# Editing an antibody against a bacterial nucleotidyltransferase domain protein

The starting design was an antibody Fv modelled against a bacterial polymerase beta nucleotidyltransferase domain-containing protein, with both variable domains touching the target. All structures and binding effects described here were predicted by computer rather than measured in a lab.

Target sequence: MPKFDHASVWAQILQDEPQLEFAVLVGSRAKGNARADSDWDIALQWFPNLDLLAVLAATETLRRKLALALHVSVDAIDLIELRRANLAMRASVAEEGIPLAGADSLAWAHFLRRTWRDLEDFYWDRQHAA

Starting design: VH: EVQLVQSGAEVKKPGSSVKVSCKASGGTFSSHVISWVRQAPGQGLEWMGGIIPVLDMVNYAQKFQGRVTITADESTSTAYMELSSLRSEDTAVYYCARRSPNGRTVPIWGQGTLVTVSS VL: NFMLTQPHSVSESPGKTVTISCTRSSGDILALFVYWYQQRPGSAPTTVIYRFNRRPSGVPDRFSGSIDSSSNSASLTISGLKTEDEADYYCQSAVSGYYAGVFGGGTKLTVL

A model of the two together, with the target as the first chain:
């Protein structure tokens, strides 16, 4: 349903990746305070049915495609796998991220709701554990 | 304390174009979604399109495709909506609205800009 | 491509409770955030509910939002109705990371 009518080639690469559940721009570029030499921080979640080797191969293929489209080295592309991310990283995504692919997916909606719930539990525990 | 201030009312002839501005102050502009919504007299709210300025990513409602252009200037925190080939049916109040792309912030609305298309 | 359907009008007496529905025609109501806006005559809309059921600061707690997955709908409930609640109410379903959005047709609330 929602596709951008105009988007940079690099964003279209994420939109067109068939095995991603969702992808989210994070970091300074999502916040609007990036420098020209800032990394491109992209958080993502692959479909759960991919085995580890397939995930690694797809991730490296995606990194190369993005680096080419952005005219940067592959070292400037930071891909963050959300299935193994800690709460701090998930919070950063949920609070500051700009979803670029899968924004209308149930997977993204579930990620947000789970992260907001875990953050509420975390703050409750700190407030009442003392 | 974020405010969206829009340009003033305009009277236009059929066939001409109008460009409405929306300046954000007191808050984040570039990483938010800036949407344009219109309301003809006595009618409901109608989404026209939106932009995420930091990414220069834009969408248009199918009804307005080809007639609407939405742009943003990050240095002035200002979004623009230009509607061409105006007809009397385009007489409406045009609103801009800002929301976060991840739903974190409360959507806020500009005051509206009346565009009257008459001969 | 989907539509959001709202009743054209609702009315109720002061002190009572009204519920305004917003039904999505295709696709899951939970896939996109739902927002509710209040618009008084001659004024710009203001947000009374965002992210399905959250209230902005300053909005009375008698306003609440809810989702019914079985009917694929969202609802705005206003309890303890006051005459100042008389306004038009719009739901919007918007893509969280995309700027595309769909508005319901609007509901005129009359407080008699």
């Amino acid at each position: 349903m929602p596709k951008f009518d105009h988007a940079s080639v690099w964003a279209q690469i994420l939109q067109d990746e068939p095995q991603l559940e969702f992808a989210v721009l994070v970091g300074s570029r999502a916040k609007g305070n990036a420098r020209a030499d800032s990394d491109w921080d992209i958080a993502l979640q692959w479909f759960p049915n991919l085995d580890l080797l397939a995930v690694l191969a797809a991730t490296e293929t995606l990194r190369r495609k993005l680096a080419l489209a952005l005219h940067v080295s592959v070292d400037a592309i930071d891909l963050i796998e959300l299935r193994r991310a800690n709460l701090a990283m998930r919070a950063s995504v949920a609070e500051e991220g700009i979803p670029l692919a899968g924004a209308d997916s149930l997977a993204w909606a579930h990620f947000l709701r789970r992260t907001w719930r875990d953050l509420e539990d975390f703050y409750w525990d700190r407030q009442h554990a003392a | 304390e974020v405010q969206l201030v829009q340009s003033g009312a305009e009277v236009k002839k059929p066939g001409s174009s109008v460009k409405v501005s929306c300046k954000a102050s007191g808050g984040t502009f570039s990483s938010h979604v800036i949407s344009w919504v219109r309301q003809a007299p006595g009618q409901g709210l109608e989404w026209m399109g939106g932009i995420i300025p930091v990414l220069d990513m834009v969408n248009y409602a199918q009804k307005f495709q080809g007639r609407v252009t939405i742009t943003a200037d990050e240095s002035t925190s200002t979004a623009y909506m230009e509607l061409s080939s105006l007809r009397s049916e385009d007489t409406a109040v045009y609103y801009c609205a800002r929301r976060s792309p991840n739903g974190r912030t409360v959507p806020i609305w500009g005051q509206g800009t009346l565009v009257t298309v008459s001969s | 491509n989907f539509m959001l359907t709202q009743p054209h009008s609702v009315s109720e007496s002061p002190g009572k409770t009204v519920t305004i529905s917003c039904t999505r025609s295709s696709g899951d109501i939970l896939a996109l955030f739902v927002y509710w806006y209040q618009q008084r005559p001659g004024s710009a809309p203001t947000t009374v509910i965002y992210r399905f059921n959250r209230r902005p600061s300053g909005v009375p707690d008698r306003f609440s939002g809810s989702i019914d997955s079985s009917s694929n709908s969202a609802s705005l409930t206003i309890s303890g109705l006051k005459t100042e609640d008389e306004a038009d109410y719009y739901c919007q379903s918007a893509v969280s990371g995309y700027y595309a959005g769909v508005f319901g047709g609007g509901t005129k609330l009359t407080v008699l």

Numbering runs sequentially along each chain. Binder residues carry VH or VL, and unprefixed residues belong to the target.

CDR-H2 lay along the target's N-terminal loop and covered the strand residues L25, I98 and L100. CDR-H3 reached the helix around E95, while CDR-L3 settled near F4 and A103. The other VL loops met the helical stretch from L106 to E120. In each round, a script edited the best design so far, the incumbent.

## Round 1: VL D28L + R54N + Y99M

The VL edits D28L + R54N + Y99M were predicted to be very harmful. Originally, VL D28 touched L106, VL R54 formed a salt bridge with E120, and VL Y99 rested against F4. Neutral asparagine cannot keep that charge pair, but the variant could not be placed reliably, so the cause stayed uncertain.

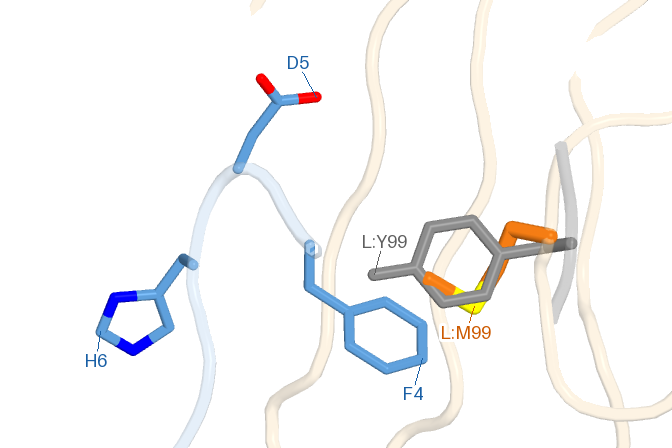
VL Y99M near F4, D5 and H6, with the old side chain in gray, the new one in orange and target residues in blue. Each close-up shows one of several predicted models, with close polar atoms joined by dashes; the description keeps to bonds found in a majority of the models.

## Round 2: VH P101V + VL S96M

With VH P101V + VL S96M, predicted affinity fell steeply. VH P101 had leaned on I98, and VL S96 had hydrogen-bonded to W108. No dependable complex emerged. Losing proline's rigidity may have loosened CDR-H3, though the edits were not tested separately.

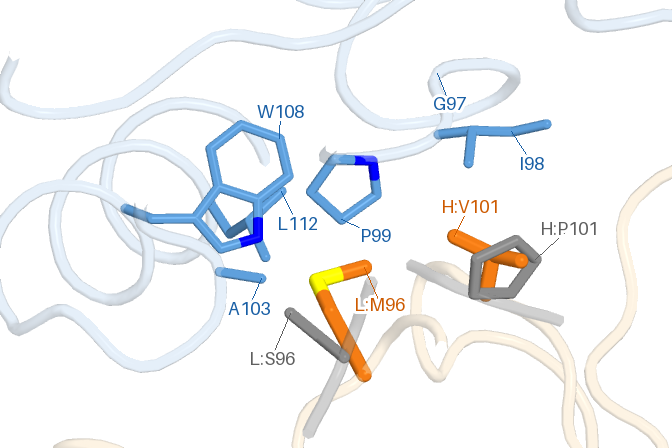
VL S96M and VH P101V with target residues including I98, P99 and W108.

## Round 3: VH V58I + R104V

VH V58I + R104V was predicted to be beneficial and became the incumbent. VH I58 kept the backbone hydrogen bonds to D5 and H6 while laying a larger side chain against H6. VH V104 still touched E95 but lacked the arginine's bond to its backbone, and VL V95 lost contact with P2. These contacts do not readily explain the gain.

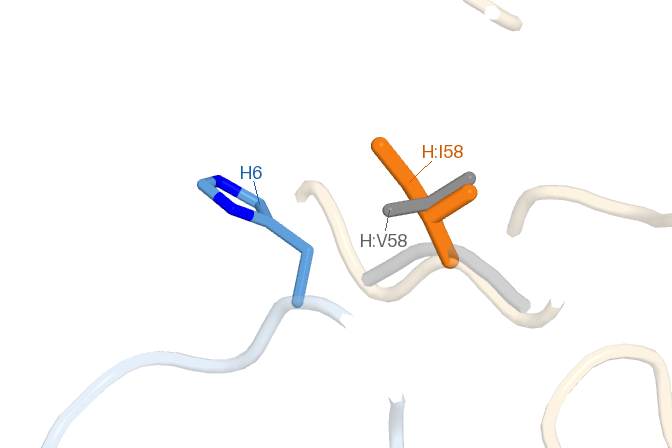
VH V58I beside target H6.

## Round 4: VL F33W + Y99P

The pair VL F33W + Y99P was predicted to be strongly deleterious. VL F33 had covered L112 and W116, and VL Y99 lay against P2 in the incumbent. Tryptophan may have crowded the helix, or proline may have distorted CDR-L3, but there was no trustworthy structure to check either idea.

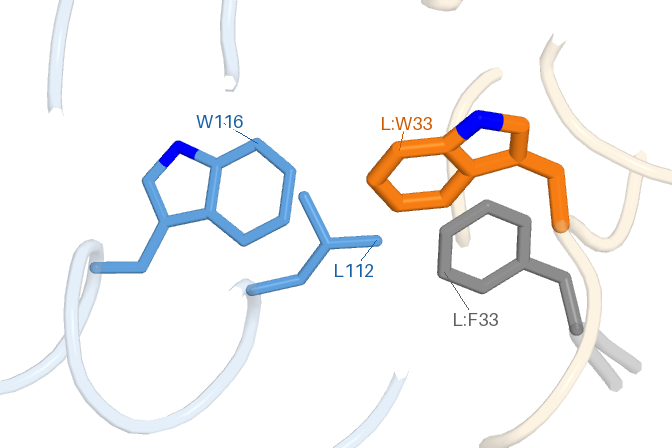
VL F33W with target L112 and W116.

## Round 5: VH S31F + VL Y98W

Predicted affinity dropped sharply with VH S31F + VL Y98W. VH S31 had touched K31, while VL Y98 nestled among F4, P99, L100 and A103. Both replacements added bulk, making crowding plausible, although the variant's position on the target remained unresolved.

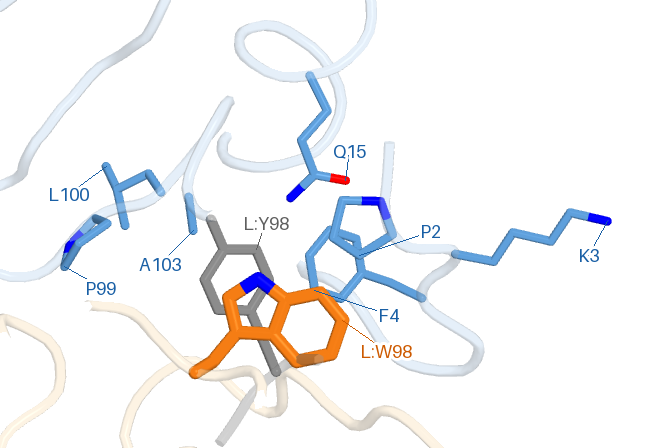
VL Y98W among target residues including F4, P99, L100 and A103.

## Round 6: VH I58V + V104I

VH I58V + V104I was predicted to be harmful. The restored VH V58 held the same backbone bonds, and VH I104 still met E95. Next door, however, VH N59 lost its bond to the K3 backbone and its contact with F4, which VL Y99 now touched. A looser fit along the N-terminal loop may account for the decline.

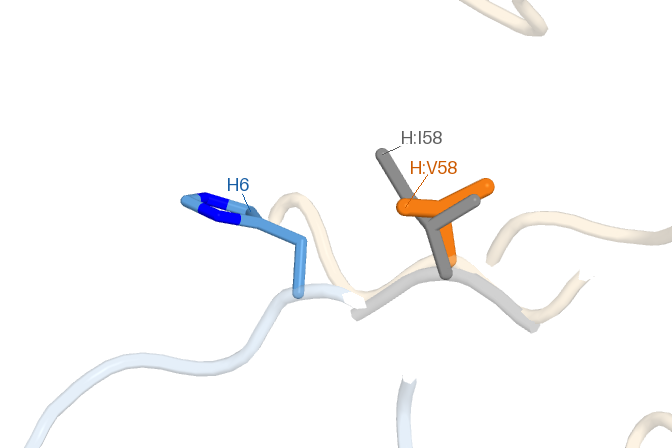
VH I58V next to target H6.

## Round 7: VH I52V + M57F

Combining VH I52V + M57F lowered predicted affinity. The shorter VH V52 only grazed I98, where isoleucine had fitted closely. VH F57 kept methionine's partners, F4, A7, A11 and L100, and VH V104 gained contact with W116. Thinner hydrophobic cover over I98 is one possible cause, and the stiffer ring at VH 57 is another.

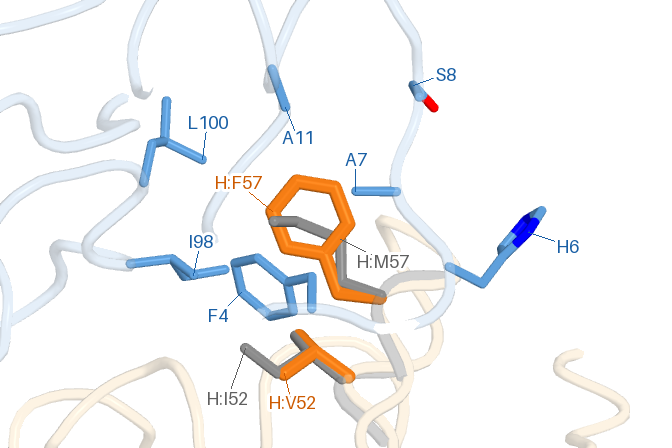
VH M57F and I52V with target residues including F4, A11, I98 and L100.

## Round 8: VH S31N + VL F33L + VL A94G

VH S31N + VL F33L + VL A94G was predicted to be helpful, and all three edits were carried forward. VH N31 stayed against K31. VL L33 gave up the phenylalanine's contacts with L112 and W116, while VL 94 had no lasting target contact before or after.

VH N102 gained contact with L112 but lost its bond to the E95 backbone, and VH M57 left A11. The smaller VL side chains may have let CDR-H3 resettle, though no single edit can take the credit.

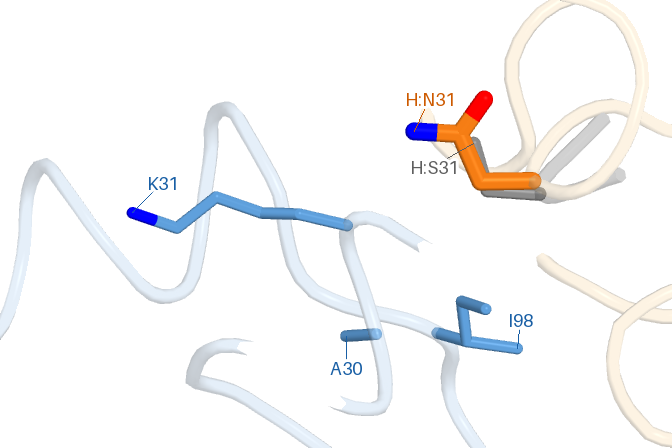
VH S31N with target A30, K31 and I98.

## Round 9: VH S100T + VL L30E

The edits VH S100T + VL L30E were predicted to be deleterious. VL L30 had only brushed the target, whereas glutamate lay against L106 and formed a salt bridge with R113. Neither residue at VH 100 engaged the target steadily. Elsewhere, VH N59 lost its bond to K3, and VH N102 traded L112 for the E95 backbone. An exposed salt bridge competes with water and may have been worth too little to offset the other changes.

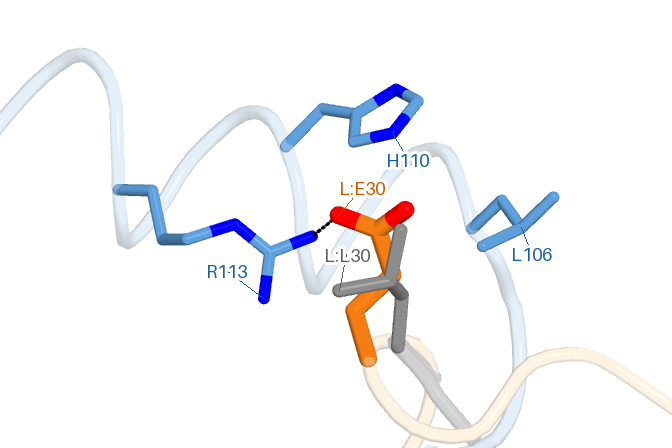
VL L30E facing target L106, H110 and R113.

## Round 10: VL D28R + S96T + Y99F

VL D28R + S96T + Y99F brought a large fall in predicted affinity. VL R28 scarcely reached L106, the aspartate's former partner. VL T96 lost serine's bond to W108 and merely skimmed P2, while VL F99 stayed on F4. The charge reversal or threonine's branching near the backbone could have unsettled the VL loops.

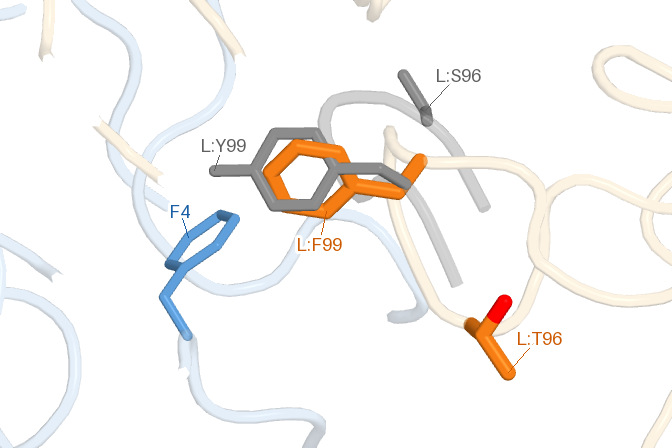
VL S96T and Y99F near target F4, with the old binder laid onto the new pose.

## Round 11: VL R54N + Y98Q + Y99R

The combination VL R54N + Y98Q + Y99R was predicted to be severely harmful. VL N54 lost the salt bridge to E120. VL Y98 had contacted P2, F4, L100 and A103 and bonded to the L100 backbone, but glutamine met only D104. VL R99 let go of F4. Polar side chains probably made poor substitutes for rings on this hydrophobic patch, although the missing charge pair may also have mattered.

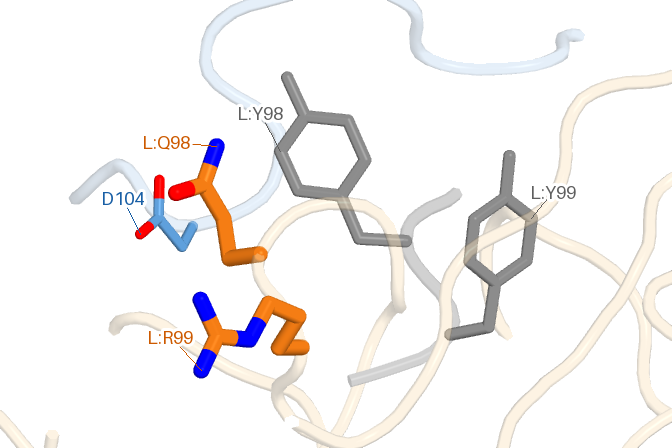
VL Y98Q and Y99R near target D104, with the old binder superimposed on the new pose.

## Round 12: VH L55F + VL R51Y

Predicted affinity fell a long way with VH L55F + VL R51Y. VH F55 retained leucine's contacts with W10, L25 and I98, but VH I52 came off I98, VH N31 left K31, and VH D56 lost a bond to H6. VL Y51 made only glancing contacts, where arginine had lain against W116. The ring at VH 55 may have displaced its neighbours, adding to the loss at W116.

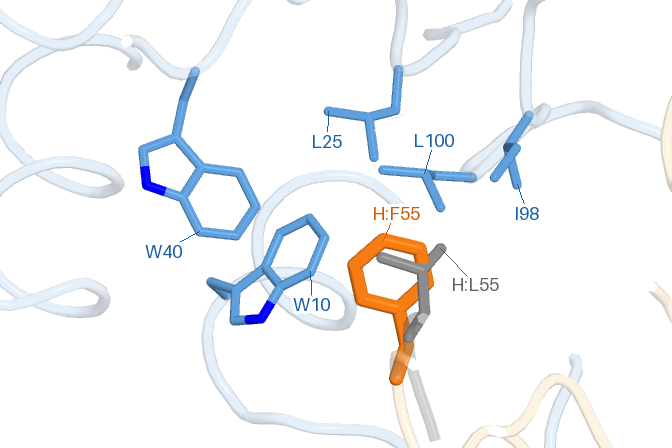
VH L55F among target W10, L25, W40, I98 and L100.

## Round 13: VL D28N + Y99F

VL D28N + Y99F was predicted to be neutral, and the incumbent stayed. VL N28 still touched L106, and VL F99 still met F4. Neither the aspartate's charge nor the tyrosine's hydroxyl seemed essential, which points toward VL D28R or VL S96T as the trouble in round 10.

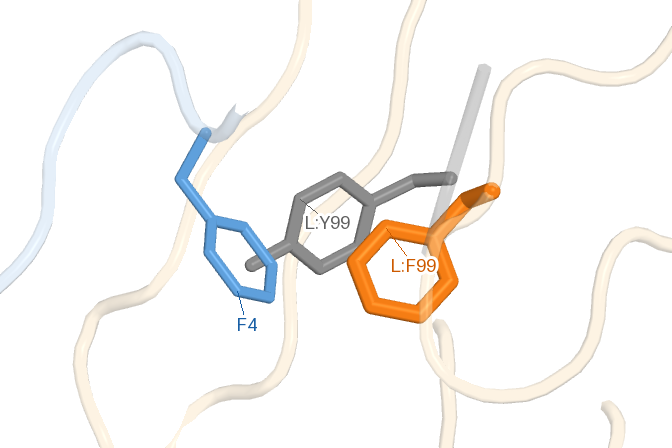
VL Y99F beside target F4.

## Round 14: VH N31Y + N59Q

For VH N31Y + N59Q, the predicted effect was highly deleterious. VH N31 had touched K31, and VH N59 had bonded to the K3 backbone. No credible binding arrangement was found. Glutamine may have overshot the backbone partner, or tyrosine may have been too bulky at VH 31, as suspected for phenylalanine in round 5.

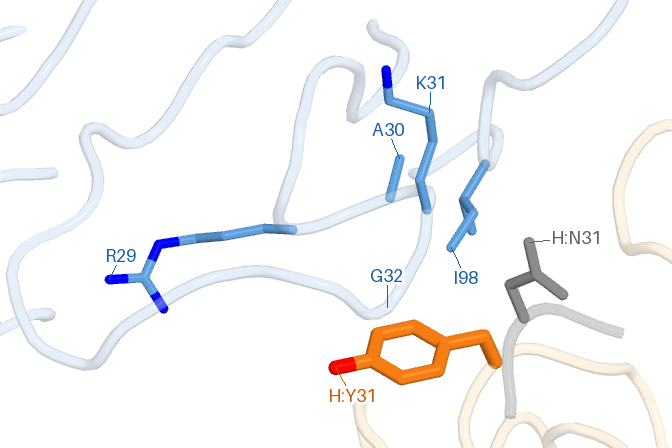
VH N31Y with target R29, A30, K31, G32 and I98.

## Round 15: VH N59K + VL V95W

VH N59K + VL V95W cut predicted affinity heavily. VH K59 lost the bond to K3 and only skirted the N-terminal loop, while VH Q65 lost a bond to D5. VL W95 reached F4, where valine had met A103. Two larger side chains arriving at the same loop may have disrupted its fit.

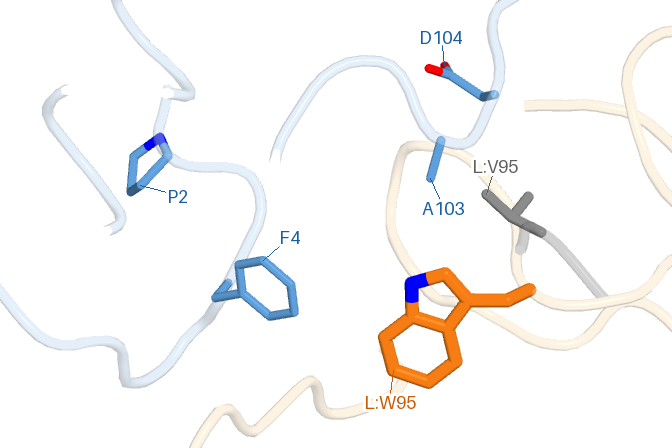
VL V95W with target P2, F4, A103 and D104.

## Round 16: VH V104Y + VL S96L

With VH V104Y + VL S96L, predicted affinity rose, giving a new incumbent. Valine had simply touched E95, but VH Y104 also hydrogen-bonded to it and reached W116. VL L96 exchanged serine's bond to W108 for hydrophobic contact with F4 and P99, as VL Y98 withdrew from F4 and A103. VH N102 shifted from L112 to W108, and VL L33 picked up L112. Either edit could have helped by covering more nonpolar surface.

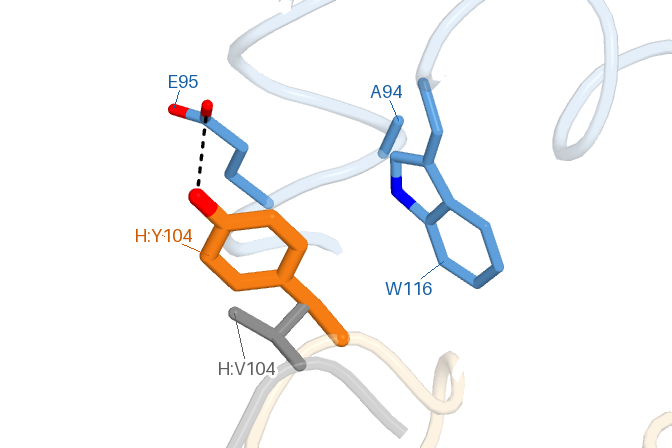
VH V104Y with target A94, E95 and W116.

## The final design

The round 16 variant was the best overall, with predicted binding far better than the start's. It differed from the start by VH S31N + V58I + R104Y and VL F33L + A94G + S96L, and its interface was modelled with confidence.

Final design: VH: EVQLVQSGAEVKKPGSSVKVSCKASGGTFSNHVISWVRQAPGQGLEWMGGIIPVLDMINYAQKFQGRVTITADESTSTAYMELSSLRSEDTAVYYCARRSPNGYTVPIWGQGTLVTVSS VL: NFMLTQPHSVSESPGKTVTISCTRSSGDILALLVYWYQQRPGSAPTTVIYRFNRRPSGVPDRFSGSIDSSSNSASLTISGLKTEDEADYYCQSGVLGYYAGVFGGGTKLTVL

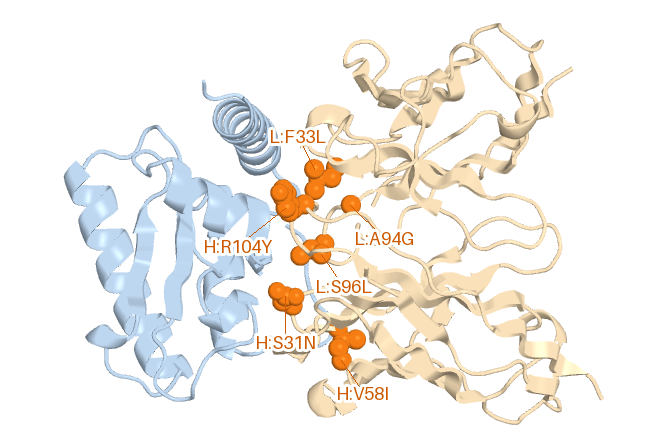
The whole final complex, with the target in pale blue, the binder in pale orange and side chains that differ from the start as orange spheres.

## What this target wants from a binder

Because edits always came in groups, preferences at single positions are inferences. Around L25, I98 and L100, the predictions favored the nonaromatic hydrophobic set of VH I52, VH L55, VH M57 and VH P101. Along the N-terminal loop, they favored backbone pairing through VH I58 and a short amide at VH 59 to meet K3. A small polar residue suited VH 31.

On the helices, the preferred arrangement had tyrosine at VH 104 spanning E95 and W116, leucine at VL 33, VL R51 against W116, and VL R54 paired with E120. In CDR-L3, the predictions favored leucine at VL 96 over F4 and P99, tyrosine at VL 98, and an aromatic ring at VL 99.

They argued against large rings at VH 31 and VH 55, longer side chains at VH 59, tryptophan at VL 33, VL 95 or VL 98, and removing the CDR-L2 arginines or CDR-L3 aromatics. Above all, they favored a good fit across the interface over any single hydrogen bond or added salt bridge.